Point mutations in a minibinder against an Aurantimonadaceae head-tail adaptor protein

The target is a head-tail adaptor protein from Aurantimonadaceae, or possibly one domain of it. The site spans several strands, a helix and the surrounding loops, and mixes exposed hydrophobic side chains with polar and charged ones. The binder is a helical protein of 73 residues.

Target sequence: MALDVSAAFNSRLTTAATHERDVGGGYDADGYAVPGTTQTTAIRASIQPLSAKEFDNMPEGLRDEAQAKVFTRFPLEPADRIITGERYKVLSVDDWQPLGGYSRAILGALR

Starting binder sequence: SNYLTDAEGRQYVKERAPVYFDKYGTDDKAAMGELFIRELKEKGLQPSEEDLELLGAEMADEYQNELIARRNQ

The predicted pose of the binder on its target:
């Protein structure tokens, strides 16, 4: 019997997800490309559908890509990826801080 | 025991946000989230502390949606 670590979190409203972020890429002072790496972190997240009202309140450019919203205590940045059973990219992160240190962000689909 | 399911908690957020707007009329959505957490505790609707904090964050989000909707009327 494998140890059931999911019971240790005791959350009913979040699920396990994987956060990915590309770091370190770019160009050095001499103009040579510096390859990036992908940092991978296990997180807890609540991914929820967007309502018609939430779509209507979005900037027009964001509406075409938006698929869901997410709440997580992990600090998010645009272009981050969230992996559950589906693959998402972080499109925008709210400027305001919800309660309990949660971030709120809008997710788009990744193929 | 007496605690909210996912659907009950999220439905309650949706029900309470316009009530909070009508009663307080504030733009302080974080305060409305804190108020929601206290209301749940007072009513004995006690999911885990992590779930309470998440529902508070969801209330602040829903309250923000209410603020925007009312301004566009």
């Amino acid at each position: 019997m494998a140890l059931d670590v999911s019971a240790a979190f005791n959350s009913r409203l979040t699920t396990a997800a994987t956060h990915e972020r590309d770091v370190g890429g770019g160009y050095d002072a001499d103009g040579y490309a510096v390859p990036g790496t992908t940092q991978t972190t296990a997180i807890r997240a609540s991914i929820q559908p967007l309502s018609a009202k939430e779509f209507d309140n979005m900037p027009e450019g964001l509406r075409d890509e938006a698929q869901a919203k997410v709440f997580t205590r992990f600090p998010l940045e645009p272009a981050d990826r969230i992996i559950t059973g589906e693959r998402y990219k972080v499109l925008s992160v709210d400027d305001w801080q919800p309660l309990g240190g949660y971030s709120r962000a809008i997710l788009g689909a990744l193929r | 025991s007496n605690y909210l399911t996912d659907a009950e908690g999220r439905q309650y957020v949706k029900e309470r946000a316009p009530v909070y707007f009508d009663k307080y009329g504030t733009d302080d959505k974080a305060a409305m989230g804190e108020l929601f957490i206290r209301e749940l505790k007072e009513k004995g609707l006690q999911p885990s502390e992590e779930d309470l904090e998440l529902l508070g964050a969801e209330m602040a989000d829903e309250y923000q949606n209410e603020l925007i909707a009312r301004r566009n009327q």

All structures and outcomes are computed rather than measured, with each effect inferred by comparing predicted interfaces.

In the starting design, binder helix 3 runs across target L13, F71 and Y102 toward target K53, E54 and N57. Helix 1 lies beside target L13, S46 and Q48, and helix 2 meets the target loop bearing W96 and L99. Each variant is made from the best design so far, initially the starting design, and compared with it.

1. If D6->A is introduced into binder helix 1, binding is predicted to improve. Alanine rests against target L13, as the aspartate does. Elsewhere, binder N65 settles against target E54, while binder A57 eases away from target F71. A small, uncharged side chain is plausibly a better neighbour for leucine than a carboxylate, which prefers water. The mutation is carried forward.

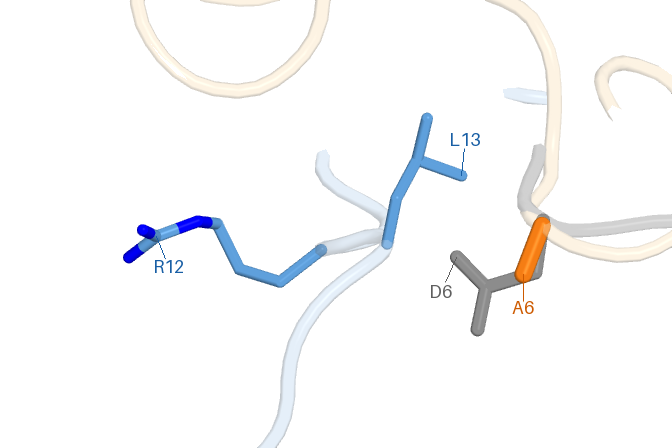
D6->A beside target R12 and L13, with the old binder laid onto the new pose, the old side chain in gray, the new one in orange and target residues in blue. These views use one predicted model apiece and draw its polar contacts as dashes; only those that persist from model to model count as bonds in the text.

2. The E50->M variant, altered in helix 3, shows poorer predicted binding and is set aside. The backbone of binder E50 hydrogen-bonds to target Y102, whereas methionine finds no lasting partner and the binder shifts. Binder E53 gains contact with target G100, but binder L55 and A57 part from target L13 and Y102, respectively. Since the lost bond involves the backbone, the glutamate side chain may help indirectly by positioning the helix.

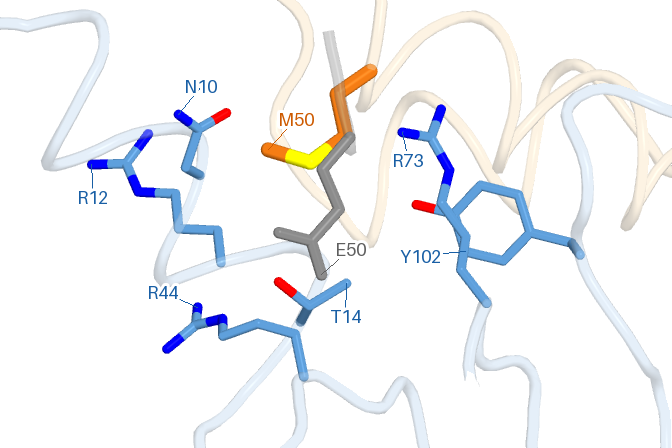
E50->M with target R12, T14, R73 and Y102.

3. E58->Y, in helix 3, is expected to weaken binding greatly and is not kept. The glutamate hydrogen-bonds to target S46 and Q48 and lies against target F71. With tyrosine, the binder cannot be placed reliably on the target. The ring is probably too bulky for this spot on the strands and unable to reproduce the carboxylate's hydrogen bonding.

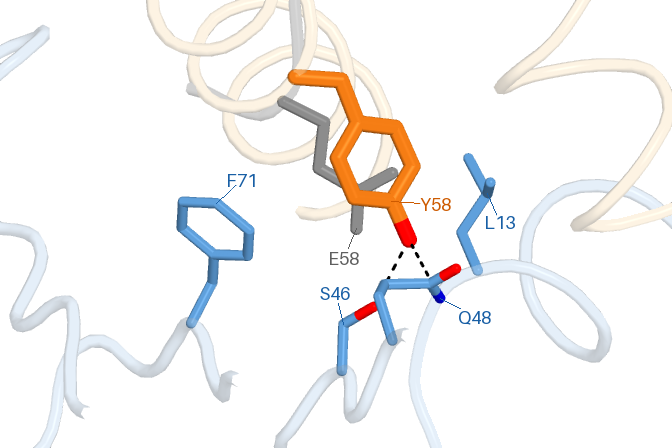
E58->Y with target L13, S46, Q48 and F71.

4. Carrying T5->L in the loop before helix 1, the binder is predicted to bind far worse than the best design so far. The threonine only grazes target S11 and L13, yet the leucine variant has no dependable pose, so the contacts do not explain the loss. Threonine often caps the start of a helix and may do so here. It stays in place.

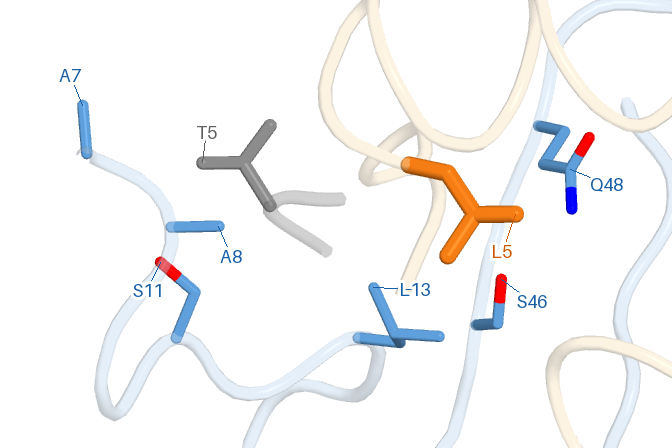
T5->L laid onto the earlier design's pose, with target A7, A8, S11 and L13.

5. The modelled complex between the target and the L54->H variant is less tight than that of the best design so far. This helix 3 leucine nestles among target L13, S46, F71 and Y102. Histidine keeps F71 and Y102, hydrogen-bonds to the latter and reaches target T14, but gives up L13 and S46. Binder A69 also loses target K53. The new hydrogen bond apparently does not repay the lost hydrophobic fit, and leucine is retained.

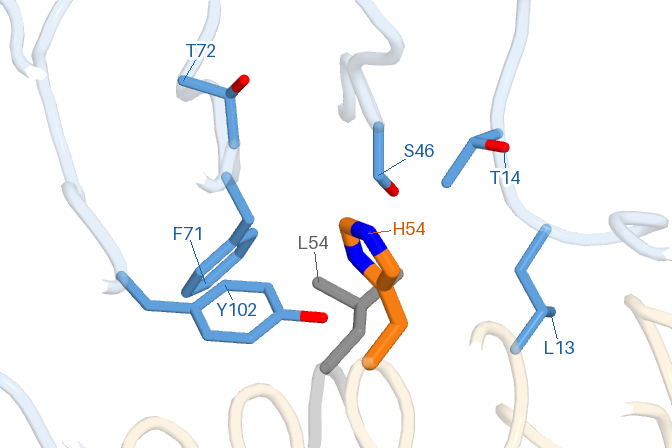
L54->H among target L13, T14, S46, F71 and Y102.

6. Introducing D51->W into helix 3 sharply lowers the binder's predicted affinity, and the mutation is dropped. The aspartate sits against target L13, while the tryptophan variant yields no trustworthy arrangement of the complex. Although a leucine neighbour might seem to invite a hydrophobic residue, there is probably too little room for an indole ring.

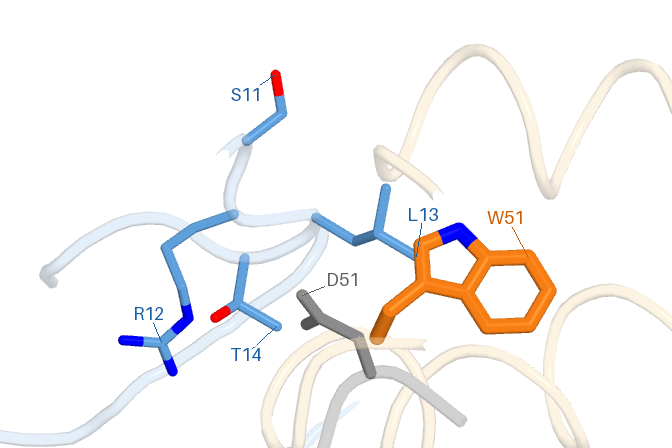
D51->W laid onto the earlier design's pose, with target S11, R12, L13 and T14.

7. If G9->L is introduced into helix 1, binding is predicted to strengthen. The glycine has no consistent contact with the target, whereas leucine leans on target F9, and binder E53 also comes up against target G100. The gain plausibly comes from covering an exposed aromatic ring, perhaps aided by leucine's greater preference for helices. The best design so far now carries D6->A/G9->L.

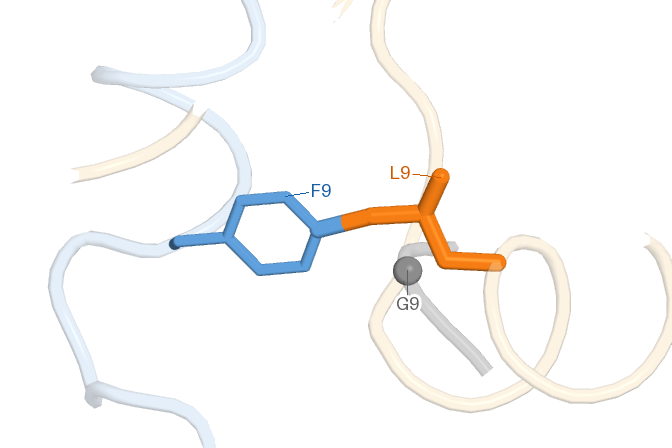
G9->L beside target F9.

8. The A57->G variant, altered in helix 3, shows much poorer computed binding and is not kept. The alanine makes only glancing contact with target F71, P98, L99 and Y102, but without its methyl group the binder's placement becomes uncertain. Glycine may loosen the helix that bears much of the interface, or leave a small gap against the target.

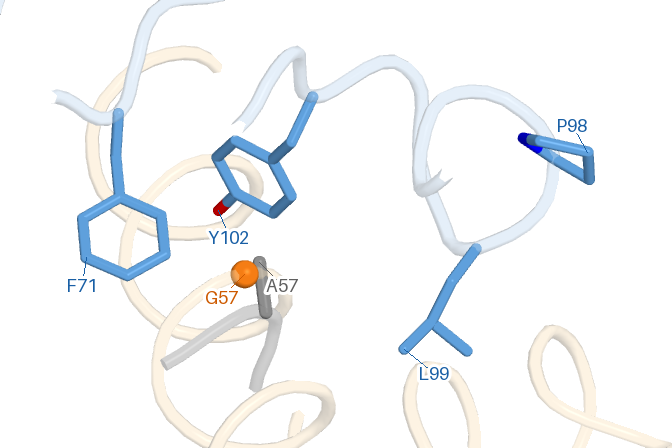
A57->G with target F71, P98, L99 and Y102.

9. A6->W, in helix 1, is expected to weaken binding substantially, so alanine remains. In the best design so far, this alanine just brushes target L13. Tryptophan presses on L13 more fully, but binder R10 loses its hydrogen bond to the L13 backbone. Together with variant 1, this suggests that position 6 suits a small nonpolar residue, and that extra bulk displaces a more useful neighbouring interaction.

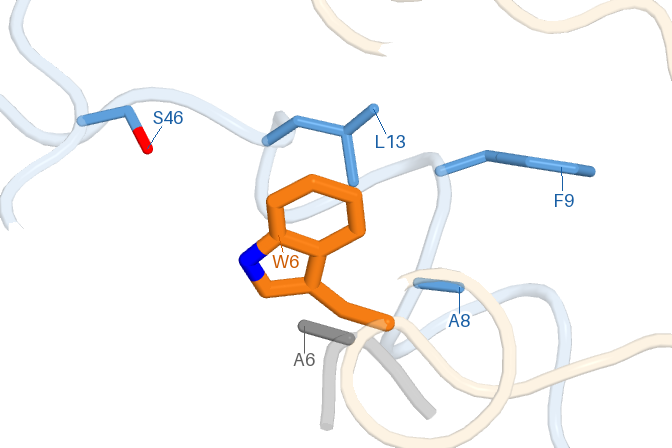
A6->W with target A8, F9, L13 and S46.

10. Carrying R10->Y in helix 1, the binder is modelled as binding far worse than the best design so far, and the mutation is discarded. The arginine lies along target L13 and Q48 and hydrogen-bonds to target S46 and the L13 backbone. No reliable pose emerges with tyrosine, whose rigid ring presumably cannot match the reach and hydrogen-bond donors of arginine.

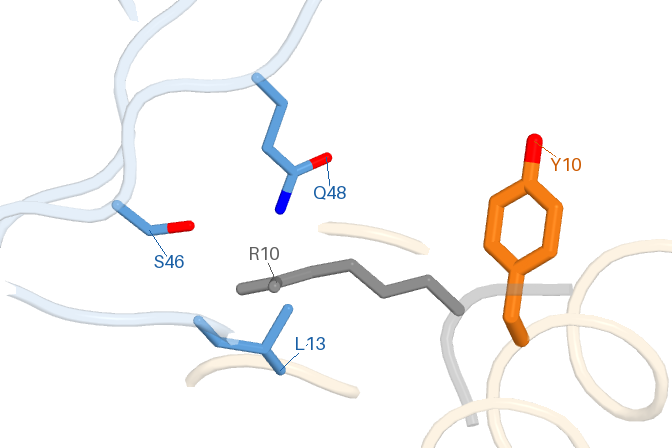
R10->Y with target L13, S46 and Q48.

11. The complex between the target and the N2->F variant is predicted to be less tight than that of the best design so far. The asparagine, in the binder's N-terminal loop, has no persistent target partner. Phenylalanine meets target A7, and binder L9 gains contact with target L13. These added contacts leave the decline unexplained, and asparagine is retained.

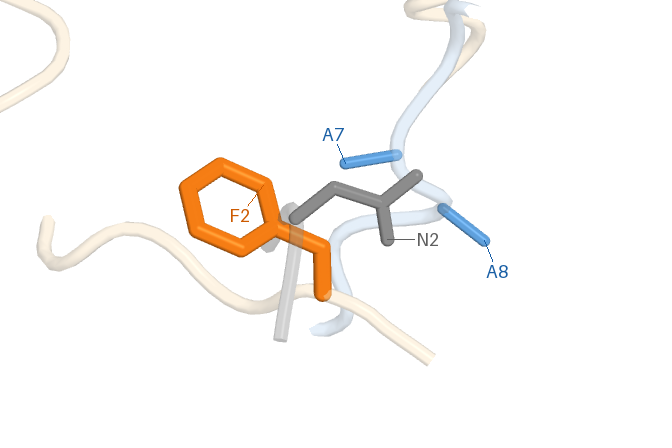
N2->F beside target A7 and A8, with the old binder laid onto the new pose.

12. Introducing A30->K into helix 2 raises the binder's predicted affinity. Alanine scarcely reaches target L99, whereas lysine lies against it, probably through the hydrocarbon part of its long side chain. A salt bridge also appears between binder E49 and target R73, so the benefit may be partly indirect. The best design so far becomes D6->A/G9->L/A30->K.

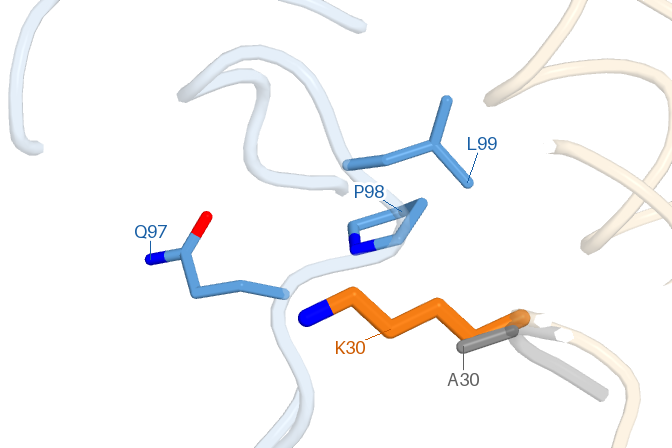
A30->K with target Q97, P98 and L99.

13. If E49->W is introduced into helix 3, binding is predicted to weaken severely. The mutation removes the charge that pairs with target R73, and the binder no longer has a well-defined position. Tryptophan can stack against arginine, but here that seems no substitute for the salt bridge. Glutamate stays.

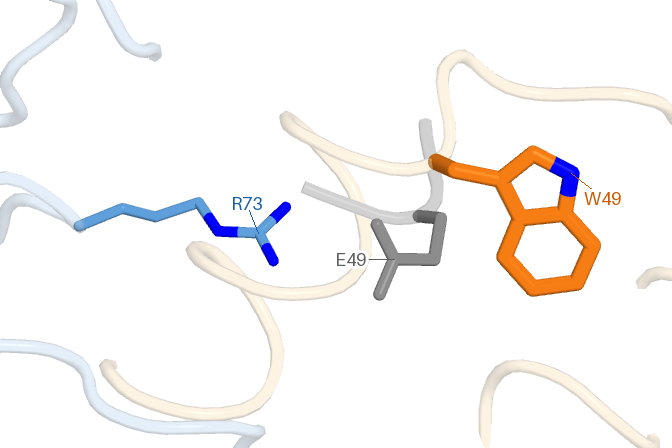
E49->W beside target R73.

14. The Y12->R variant, altered in helix 1, shows far poorer predicted binding and is set aside. The tyrosine rests on L3 near the target's N-terminus, while the arginine variant gives no credible pose. A charged group is likely a poor replacement for an aromatic face against leucine, and the ring may also support the binder's own fold.

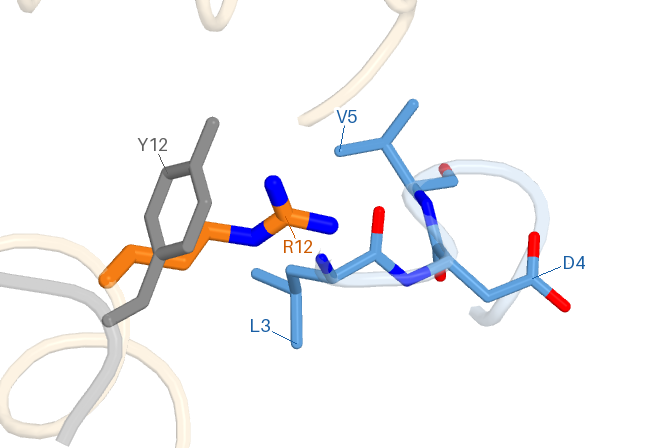
Y12->R laid onto the earlier design's pose, with target L3, D4 and V5.

15. D61->A, in helix 3, is expected to weaken binding greatly and is not adopted. The aspartate forms salt bridges with target K69 and R104 and fits against F71 and R104, although it also lies near the like-charged target E54. With alanine, the binding mode is unresolved. Attraction to the basic residues appears to matter much more than any repulsion from E54.

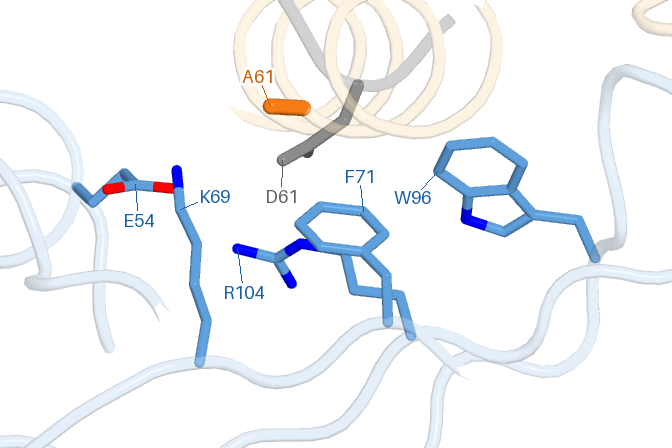
D61->A with target E54, K69, F71, W96 and R104.

16. Carrying R10->L in helix 1, the binder is predicted to bind far worse than the best design so far, so arginine is retained. Leucine cannot supply the side-chain hydrogen bonds to target S46 and the L13 backbone, and the variant cannot be positioned with any certainty. As tyrosine fares similarly, the position seems to need the length and polar tip of arginine more than hydrophobic surface.

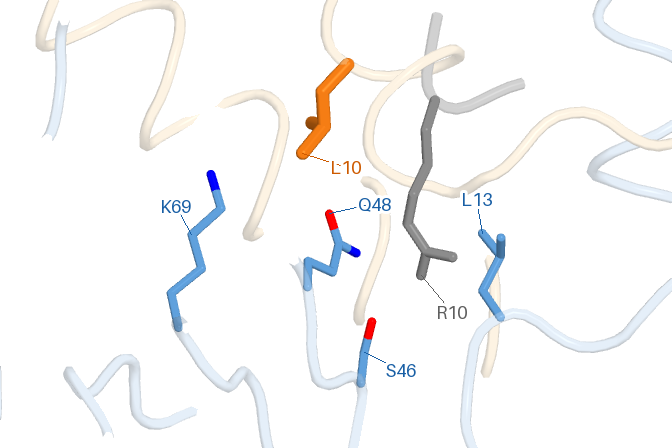
R10->L with target L13, S46, Q48 and K69.

The best design overall is D6->A/G9->L/A30->K. Its interface is modelled with confidence, and it is predicted to bind far better than the starting design.

Final binder sequence: SNYLTAAELRQYVKERAPVYFDKYGTDDKKAMGELFIRELKEKGLQPSEEDLELLGAEMADEYQNELIARRNQ

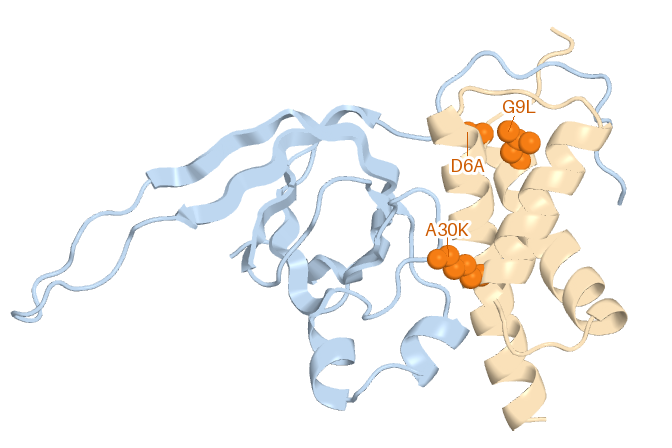
The whole final complex, with the target in pale blue, the binder in pale orange and the side chains that differ from the start as orange spheres.

The predictions favor a binder that lays helix 3 across the target's strands, with an aliphatic residue at position 54 among target L13, F71 and Y102, and alanine rather than glycine at position 57. Around this centre they favor acidic side chains. In the final model, binder E49 pairs with target R73, E50 with target R12, and D61 with target K69 and R104, while binder D51 and E58 hydrogen-bond to the target's L13 backbone and Q48, respectively.

On helix 1, the predictions favor arginine at position 10 for target S46 and the L13 backbone, a small nonpolar residue at position 6, leucine at position 9 against target F9, and an aromatic ring at position 12 against target L3. On helix 2, they favor a side chain at position 30 long enough to reach target L99, such as lysine. They argue against large aromatic residues at binder positions 6, 10, 49, 51 and 58, against removing the charges that pair with the target's basic residues, and against hydrophobic replacements at loop positions 2 and 5, even though the original residues there have little contact with the target.